Q: What surface does this minibinder cover on its target, an archaeal ArsR family transcriptional regulator?

The target sequence is: MEQKSLLLRLTGDMPLFRIIDFLVENKGMDFTKTDISEGAEISRASLFNCWKELELHGIVKVTRQFGKTKLYTLNSKSLITKRILDLEKALISEALEMASPDLDNNVPVKKGLLLNA

The 72-residue binder starts as: NEIITLLTNRLARKKSYMTRQAFRDAGMGGPEHEPEIQAVIEVARQAVIRLRERIMNGSRAAMKELEDLLDA

Computed backbone of the complex, before any changes:
Amino acid sequence: MEQKSLLLRLTGDMPLFRIIDFLVENKGMDFTKTDISEGAEISRASLFNCWKELELHGIVKVTRQFGKTKLYTLNSKSLITKRILDLEKALISEALEMASPDLDNNVPVKKGLLLNA
Amino acid sequence: NEIITLLTNRLARKKSYMTRQAFRDAGMGGPEHEPEIQAVIEVARQAVIRLRERIMNGSRAAMKELEDLLDA
């Protein structure tokens, strides 16, 4: 039942957004491309098809390199990334507010009855 | 309920990745360290389960804690 993240429910379940969701979920950490494809549950081919778009918008950056293997992280300095993080934070806050155990359980709305009488 | 489970599972996944990165950064990422890595991950999983239980029992402080941890 808990299939998709809040972000994917909003954007649609597409490889590009699976990559973004994985990186946002794990911001501050770095990964190889193989790690990203596995964590986002997409094929390497899908990752490669999306990679230019990620770089174009400055969403990923290299943190470390070991020989030919690069590690990538979510680029928190990019304007696009910052807005994605803002959206994710808003989605989480909204979801938690709506899941709150009715501490302020909707004051009964009886205005229609009184106003129409 | 579903949303709390979704977000606490996300927190548990984040802590698992954080644990593995910490071991790797300390030079302890080799397969001989896997039992210790799993032990730390299990401690974190149990902490997340306790947090979820507090939220399901109506703790607003626990909900705030979850939000802060996800934002970190």
């Amino acid at each position: 039942m808990e299939q998709k993240s809040l972000l994917l429910r909003l954007t649609g379940d597409m490889p590009l957004f699976r990559i973004i969701d994985f990186l946002v979920e794990n911001k501050g950490m770095d990964f190889t491309k193989t790690d990203i494809s596995e964590g986002a549950e997409i094929s390497r081919a899908s990752l490669f098809n999306c990679w230019k778009e990620l770089e174009l918008h400055g969403i990923v950056k290299v943190t470390r390199q070991f020989g030919k293997t690069k590690l990538y992280t979510l680029n928190s300095k990019s304007l696009i990334t910052k807005r994605i993080l803002d959206l994710e934070k808003a989605l989480i806050s909204e979801a938690l507010e709506m899941a709150s155990p009715d501490l302020d359980n909707n004051v009964p709305v009886k205005k229609g009855l009184l106003l129409n009488a | 309920n579903e949303i709390i489970t979704l977000l606490t599972n996300r927190l548990a996944r984040k802590k698992s990745y954080m644990t593995r990165q910490a071991f790797r950064d300390a030079g302890m990422g080799g397969p001989e360290h896997e039992p210790e890595i799993q032990a730390v991950i299990e401690v974190a999983r149990q902490a997340v389960i306790r947090l979820r239980e507090r939220i399901m029992n109506g703790s607003r402080a626990a909900m705030k804690e979850l939000e802060d941890l996800l934002d970190a």

A: It covers a mostly helical surface with adjoining loops, where hydrophobic and charged side chains lie close together. All structures and binding effects described here are computed, not measured.

Q: What does the swap R10Y, in the binder's first helix, do?

A: Predicted binding is far weaker. Arg10 forms a salt bridge with target Glu88 and rests against Glu25, whereas the tyrosine cannot be placed reliably. Losing a positive charge beside these acids is the likely cost. The start remains the working design.

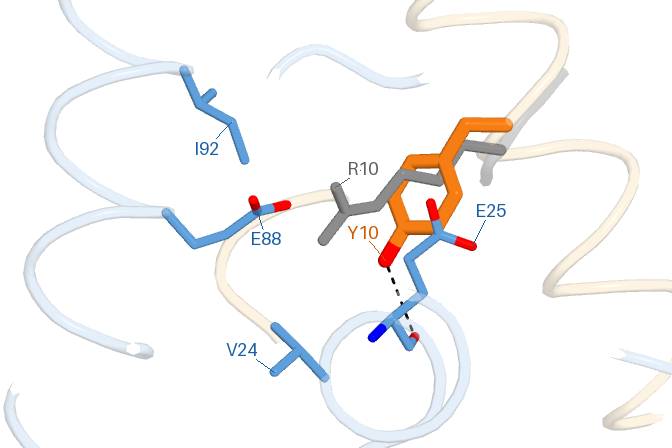
R10Y near target Glu25 and Glu88, with the old side chain gray, the new one orange and target residues blue. These views use one predicted model apiece and draw its polar contacts as dashes; the text goes by what most predictions agree on, which may be fewer bonds.

Q: And I3S, near the beginning of that helix?

A: The modelled interface deteriorates, so Ile3 stays. It sits against target Ala95, while serine only grazes Ala95 and Ala99, probably being too small and polar to cover them.

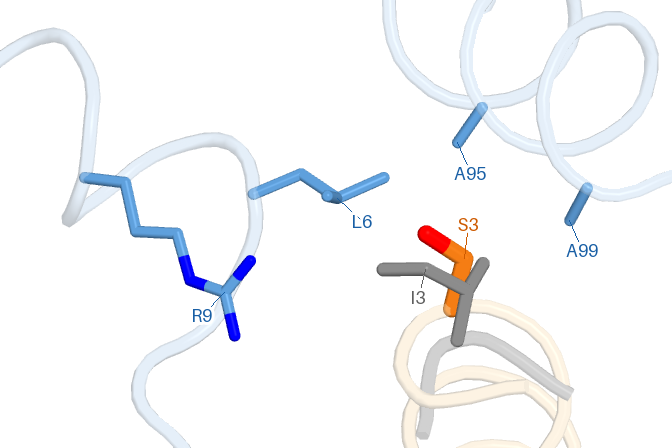
I3S beside target Ala95 and Ala99.

Q: What about I4L next door?

A: Predicted binding is stronger, and Leu4 joins the working design. Its own contacts do not explain this: Ile4 touches target Ala99, but leucine has no lasting partner. The benefit may be indirect, since binder Arg10 gains salt bridges to target Asp21 and Glu25, and binder Arg13 settles against Glu25.

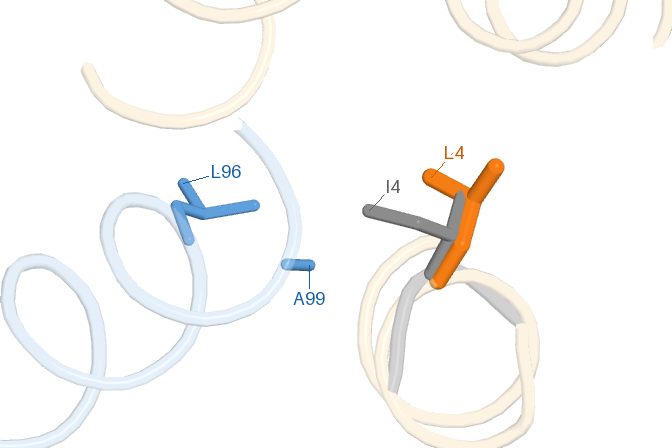
I4L with target Leu96 and Ala99.

Q: How does M18H fare, farther along the first helix?

A: The prediction hardly moves, and Met18 stays. Either side chain lies against target Met29, and a few added contacts elsewhere bring no clear advantage.

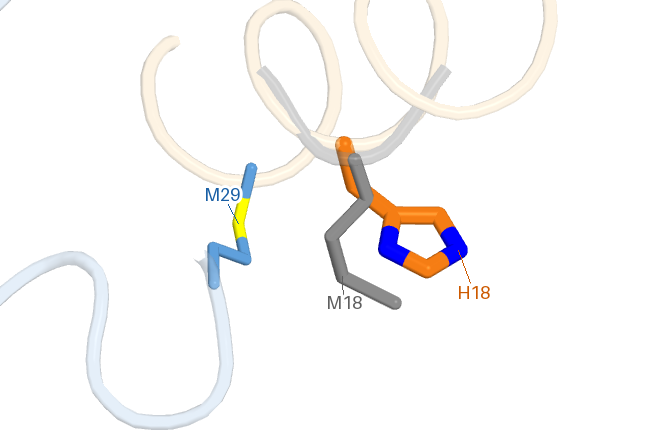
M18H next to target Met29.

Q: Does T5N, in the same helix, change anything?

A: Predicted binding is about the same, so Thr5 remains. Both small polar residues merely brush target Gln3.

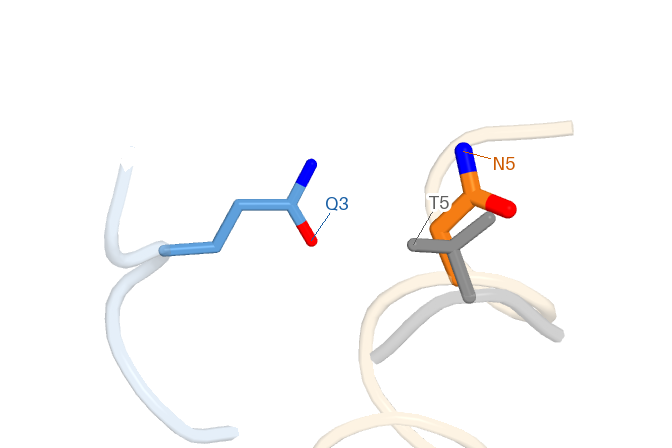
T5N near target Gln3.

Q: What happens with Y17M, also in the first helix?

A: The modelled interface improves greatly, and Met17 is carried forward. Both residues contact target Phe22, Asn26, Met29 and Phe31, so the partners alone do not explain the gain. Flexible methionine may fit this largely hydrophobic patch better than a rigid ring. Binder Gln21 also shifts its hydrogen bond with target Asp30 to that residue's backbone.

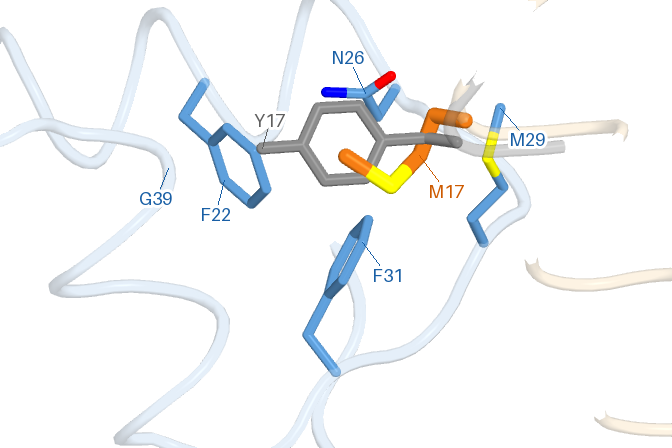
Y17M among target Phe22, Asn26, Met29 and Phe31.

Q: And K14H, one turn earlier?

A: This swap is predicted to impair binding, so Lys14 stays. Lysine scarcely reaches the target, while histidine hydrogen-bonds to target Asn26 and the Glu25 backbone. However, binder Asp71 loses its salt bridge to target Lys27, which instead bonds to the backbone of binder Ala72. That loss, or removing positive charge near Glu25, may outweigh the new bonds.

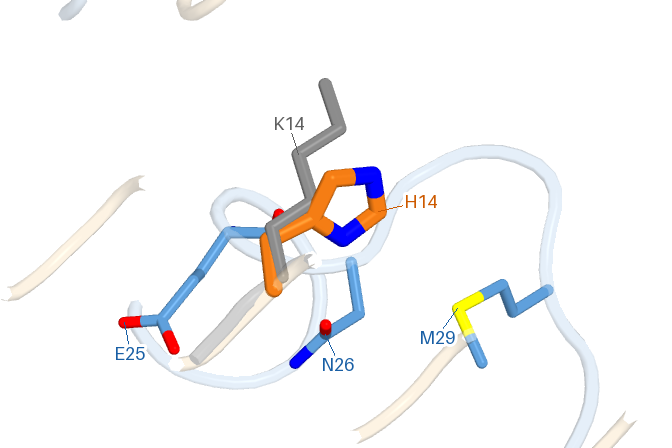
K14H with target Glu25, Asn26 and Met29.

Q: Back at binder position 18, what does M18K do?

A: It leaves predicted binding essentially level and is not kept. Lysine also leans on target Met29, presumably using its hydrocarbon stem much as methionine does. New contacts from binder Arg60 and Met63 make no evident difference.

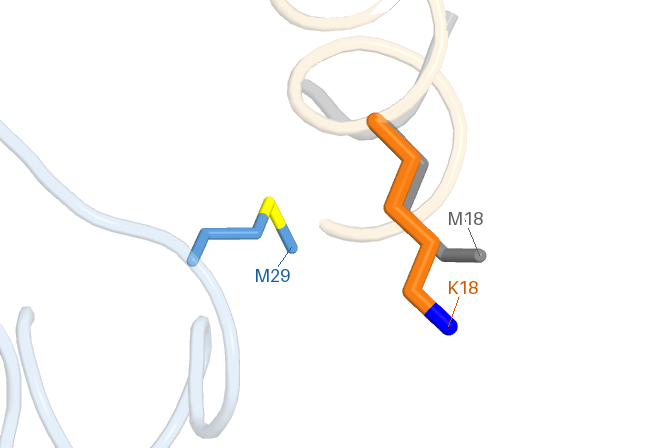
M18K beside target Met29.

Q: What about M56F, in the second helix?

A: There is no appreciable change, and Met56 remains. Both residues only skim target Leu103, so the ring seems to find little extra surface.

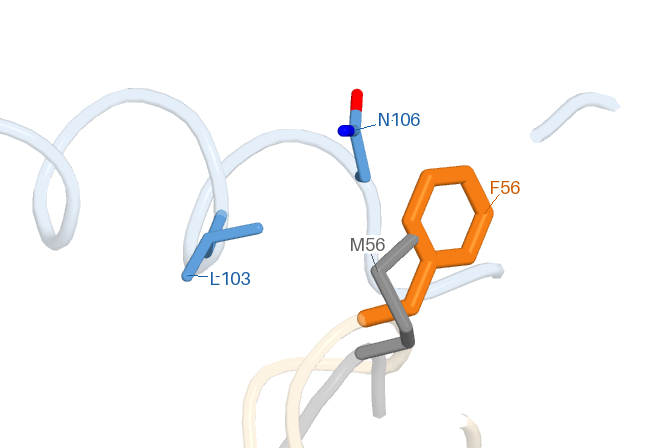
M56F near target Leu103 and Asn106.

Q: How does the first-helix variant Q21V compare?

A: It is predicted to improve binding and becomes the working design. Valine keeps glutamine's contact with target Met29 but gives up Phe31 and the hydrogen bond to the Asp30 backbone. Binder Arg24 now bonds to that backbone, and binder Ile3 reaches target Ala99. A compact nonpolar residue may suit Met29 while making room for Arg24, although binder Asp25 ends up near the similarly charged target Asp30.

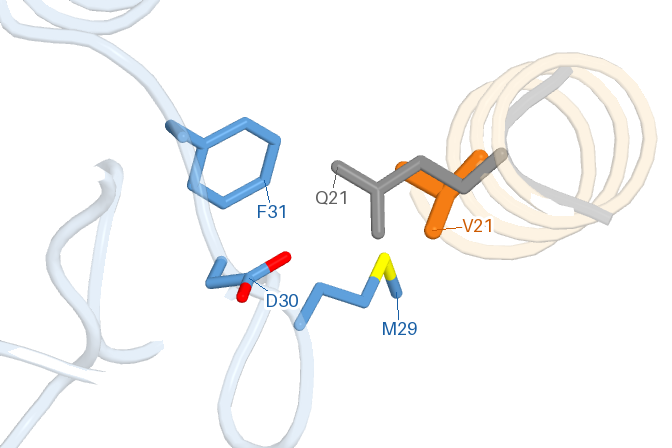
Q21V with target Met29, Asp30 and Phe31.

Q: What does R10Y do in this working design?

A: The modelled interface deteriorates sharply, and Arg10 is retained. Tyrosine lies against target Glu25 and hydrogen-bonds to Glu88, but arginine forms salt bridges with both and with Asp21. Contacts also shift elsewhere, yet both R10Y variants suggest that this acidic cluster wants a positive charge.

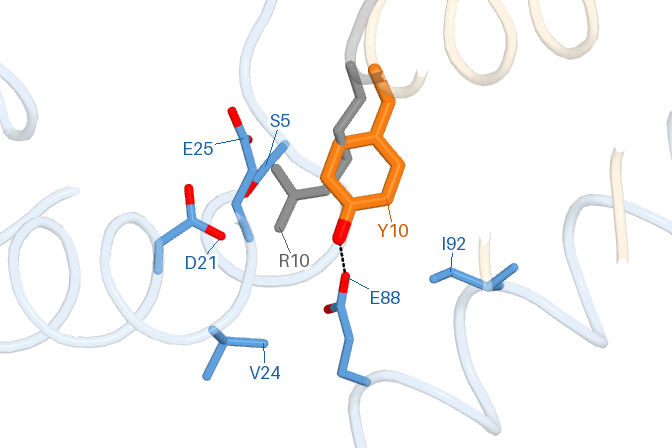
R10Y among target Asp21, Glu25 and Glu88.

Q: And A72G, at the binder's tail?

A: Predicted binding holds steady, so Ala72 stays. With or without its methyl group, this residue has only glancing contact with target Lys27.

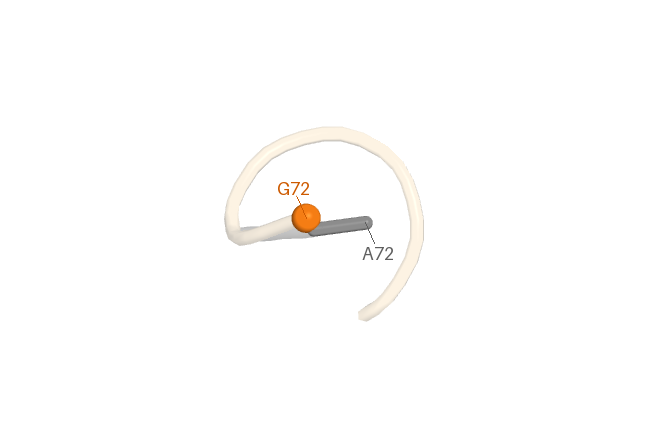
A72G, with no target residue close enough to be drawn.

Q: Does R60K, in the third helix, matter?

A: The variant is comparable to the working design and is not adopted. Neither arginine nor lysine holds a persistent target contact here.

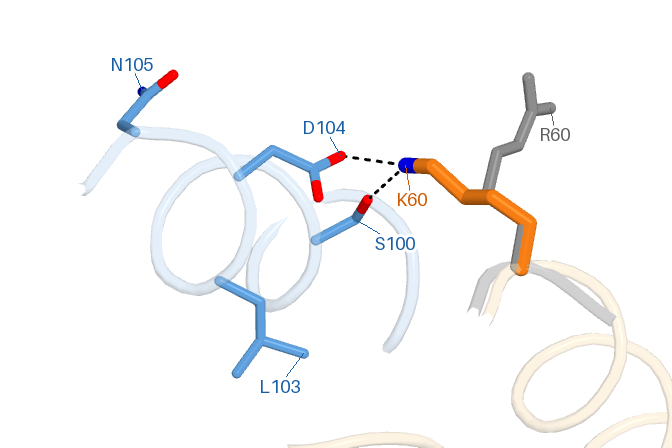
R60K near target Ser100, Leu103 and Asp104.

Q: What follows from reversing a first-helix charge with R24D?

A: Predicted binding is weaker, so Arg24 stays. Arginine forms a salt bridge with target Asp30 and hydrogen-bonds to its backbone, while aspartate keeps neither link. Those losses apparently outweigh relief from two like-charge pairings: binder Arg24 with target Arg64, and binder Asp25 with target Asp30.

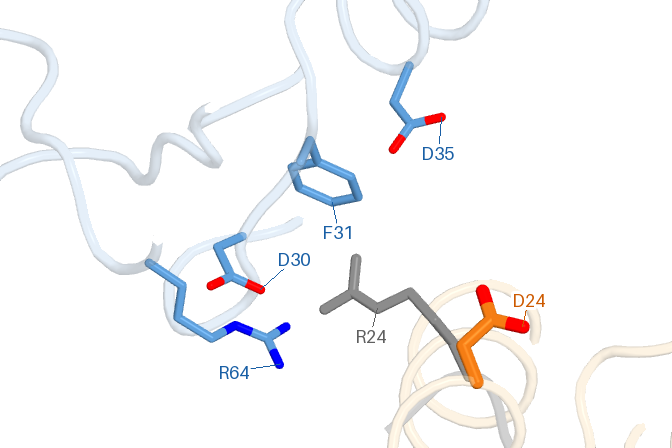
R24D with target Asp30, Phe31, Asp35 and Arg64.

Q: What about adding a charge to that helix with L6E?

A: The modelled interface is about as good as before, and the leucine stays. It contacts target Gln3 and Leu6, whereas glutamate contacts Gln3 and Ser5. Binder Leu7 picks up target Leu6, which may compensate.

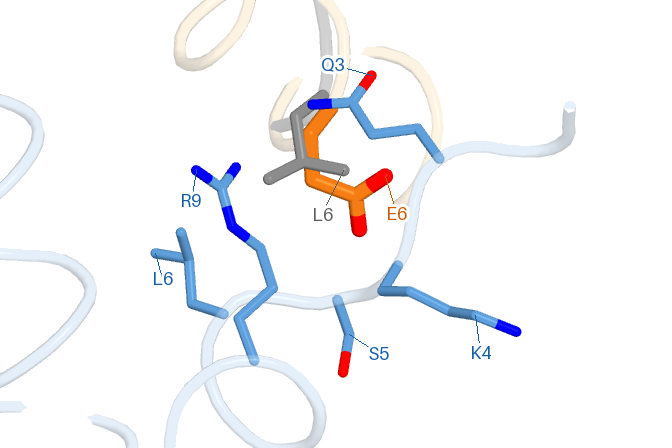
L6E beside target Gln3, Ser5 and Leu6.

Q: And E2D, where the first helix begins?

A: Little changes in predicted binding, and Glu2 remains. The shorter aspartate loses the salt bridge to target Arg9 and only grazes Gln3, suggesting that this bridge contributes little.

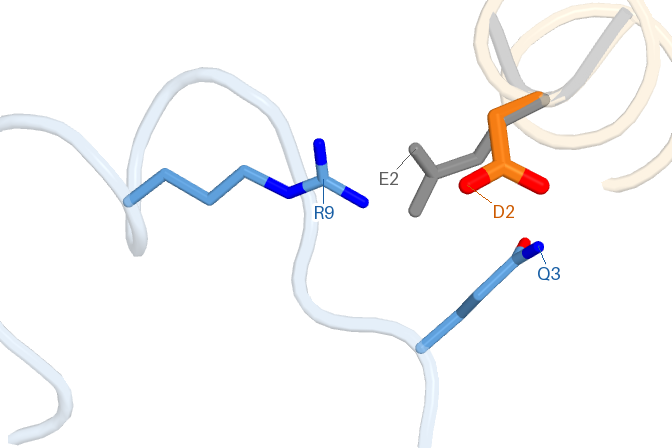
E2D near target Gln3 and Arg9.

Q: Which design comes out best overall?

A: The one carrying I4L, Y17M and Q21V. Its predicted binding is far stronger than the start's, and its interface is modelled with confidence.

Its sequence is: NEILTLLTNRLARKKSMMTRVAFRDAGMGGPEHEPEIQAVIEVARQAVIRLRERIMNGSRAAMKELEDLLDA

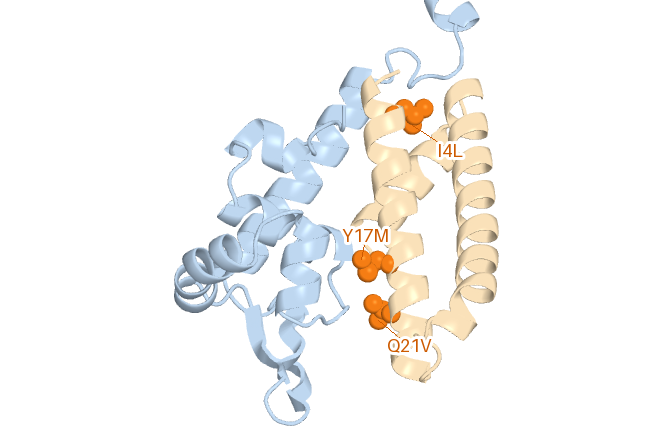
The whole final complex, with the target pale blue, the binder pale orange and the side chains changed by I4L, Y17M and Q21V as orange spheres.

Q: What does this target want from a binder?

A: The predictions favor a first helix that pairs positive charges with well-fitting nonpolar side chains. Binder Arg10 meets target Asp21, Glu25 and Glu88, supported by binder Arg13, while binder Arg24 holds target Asp30. Around target Met29, they favor flexible methionine at binder position 17 and compact valine at 21. Binder Ile3 covers target Ala95 and Ala99, and leucine is preferred at position 4, perhaps indirectly.

In the third helix, binder Met63, Glu67 and Leu70 lie along target Ile92, Ser93 and Leu96, and binder Asp71 pairs with target Lys27 and Lys89, though no variant tests these positions. Binder positions 2, 5, 6, 18, 56, 60 and 72 tolerate the swaps tried without clear gain.

The predictions argue against tyrosine at 10, aspartate at 24, serine at 3 and histidine at 14, where extra hydrogen bonds still come with weaker modelled binding.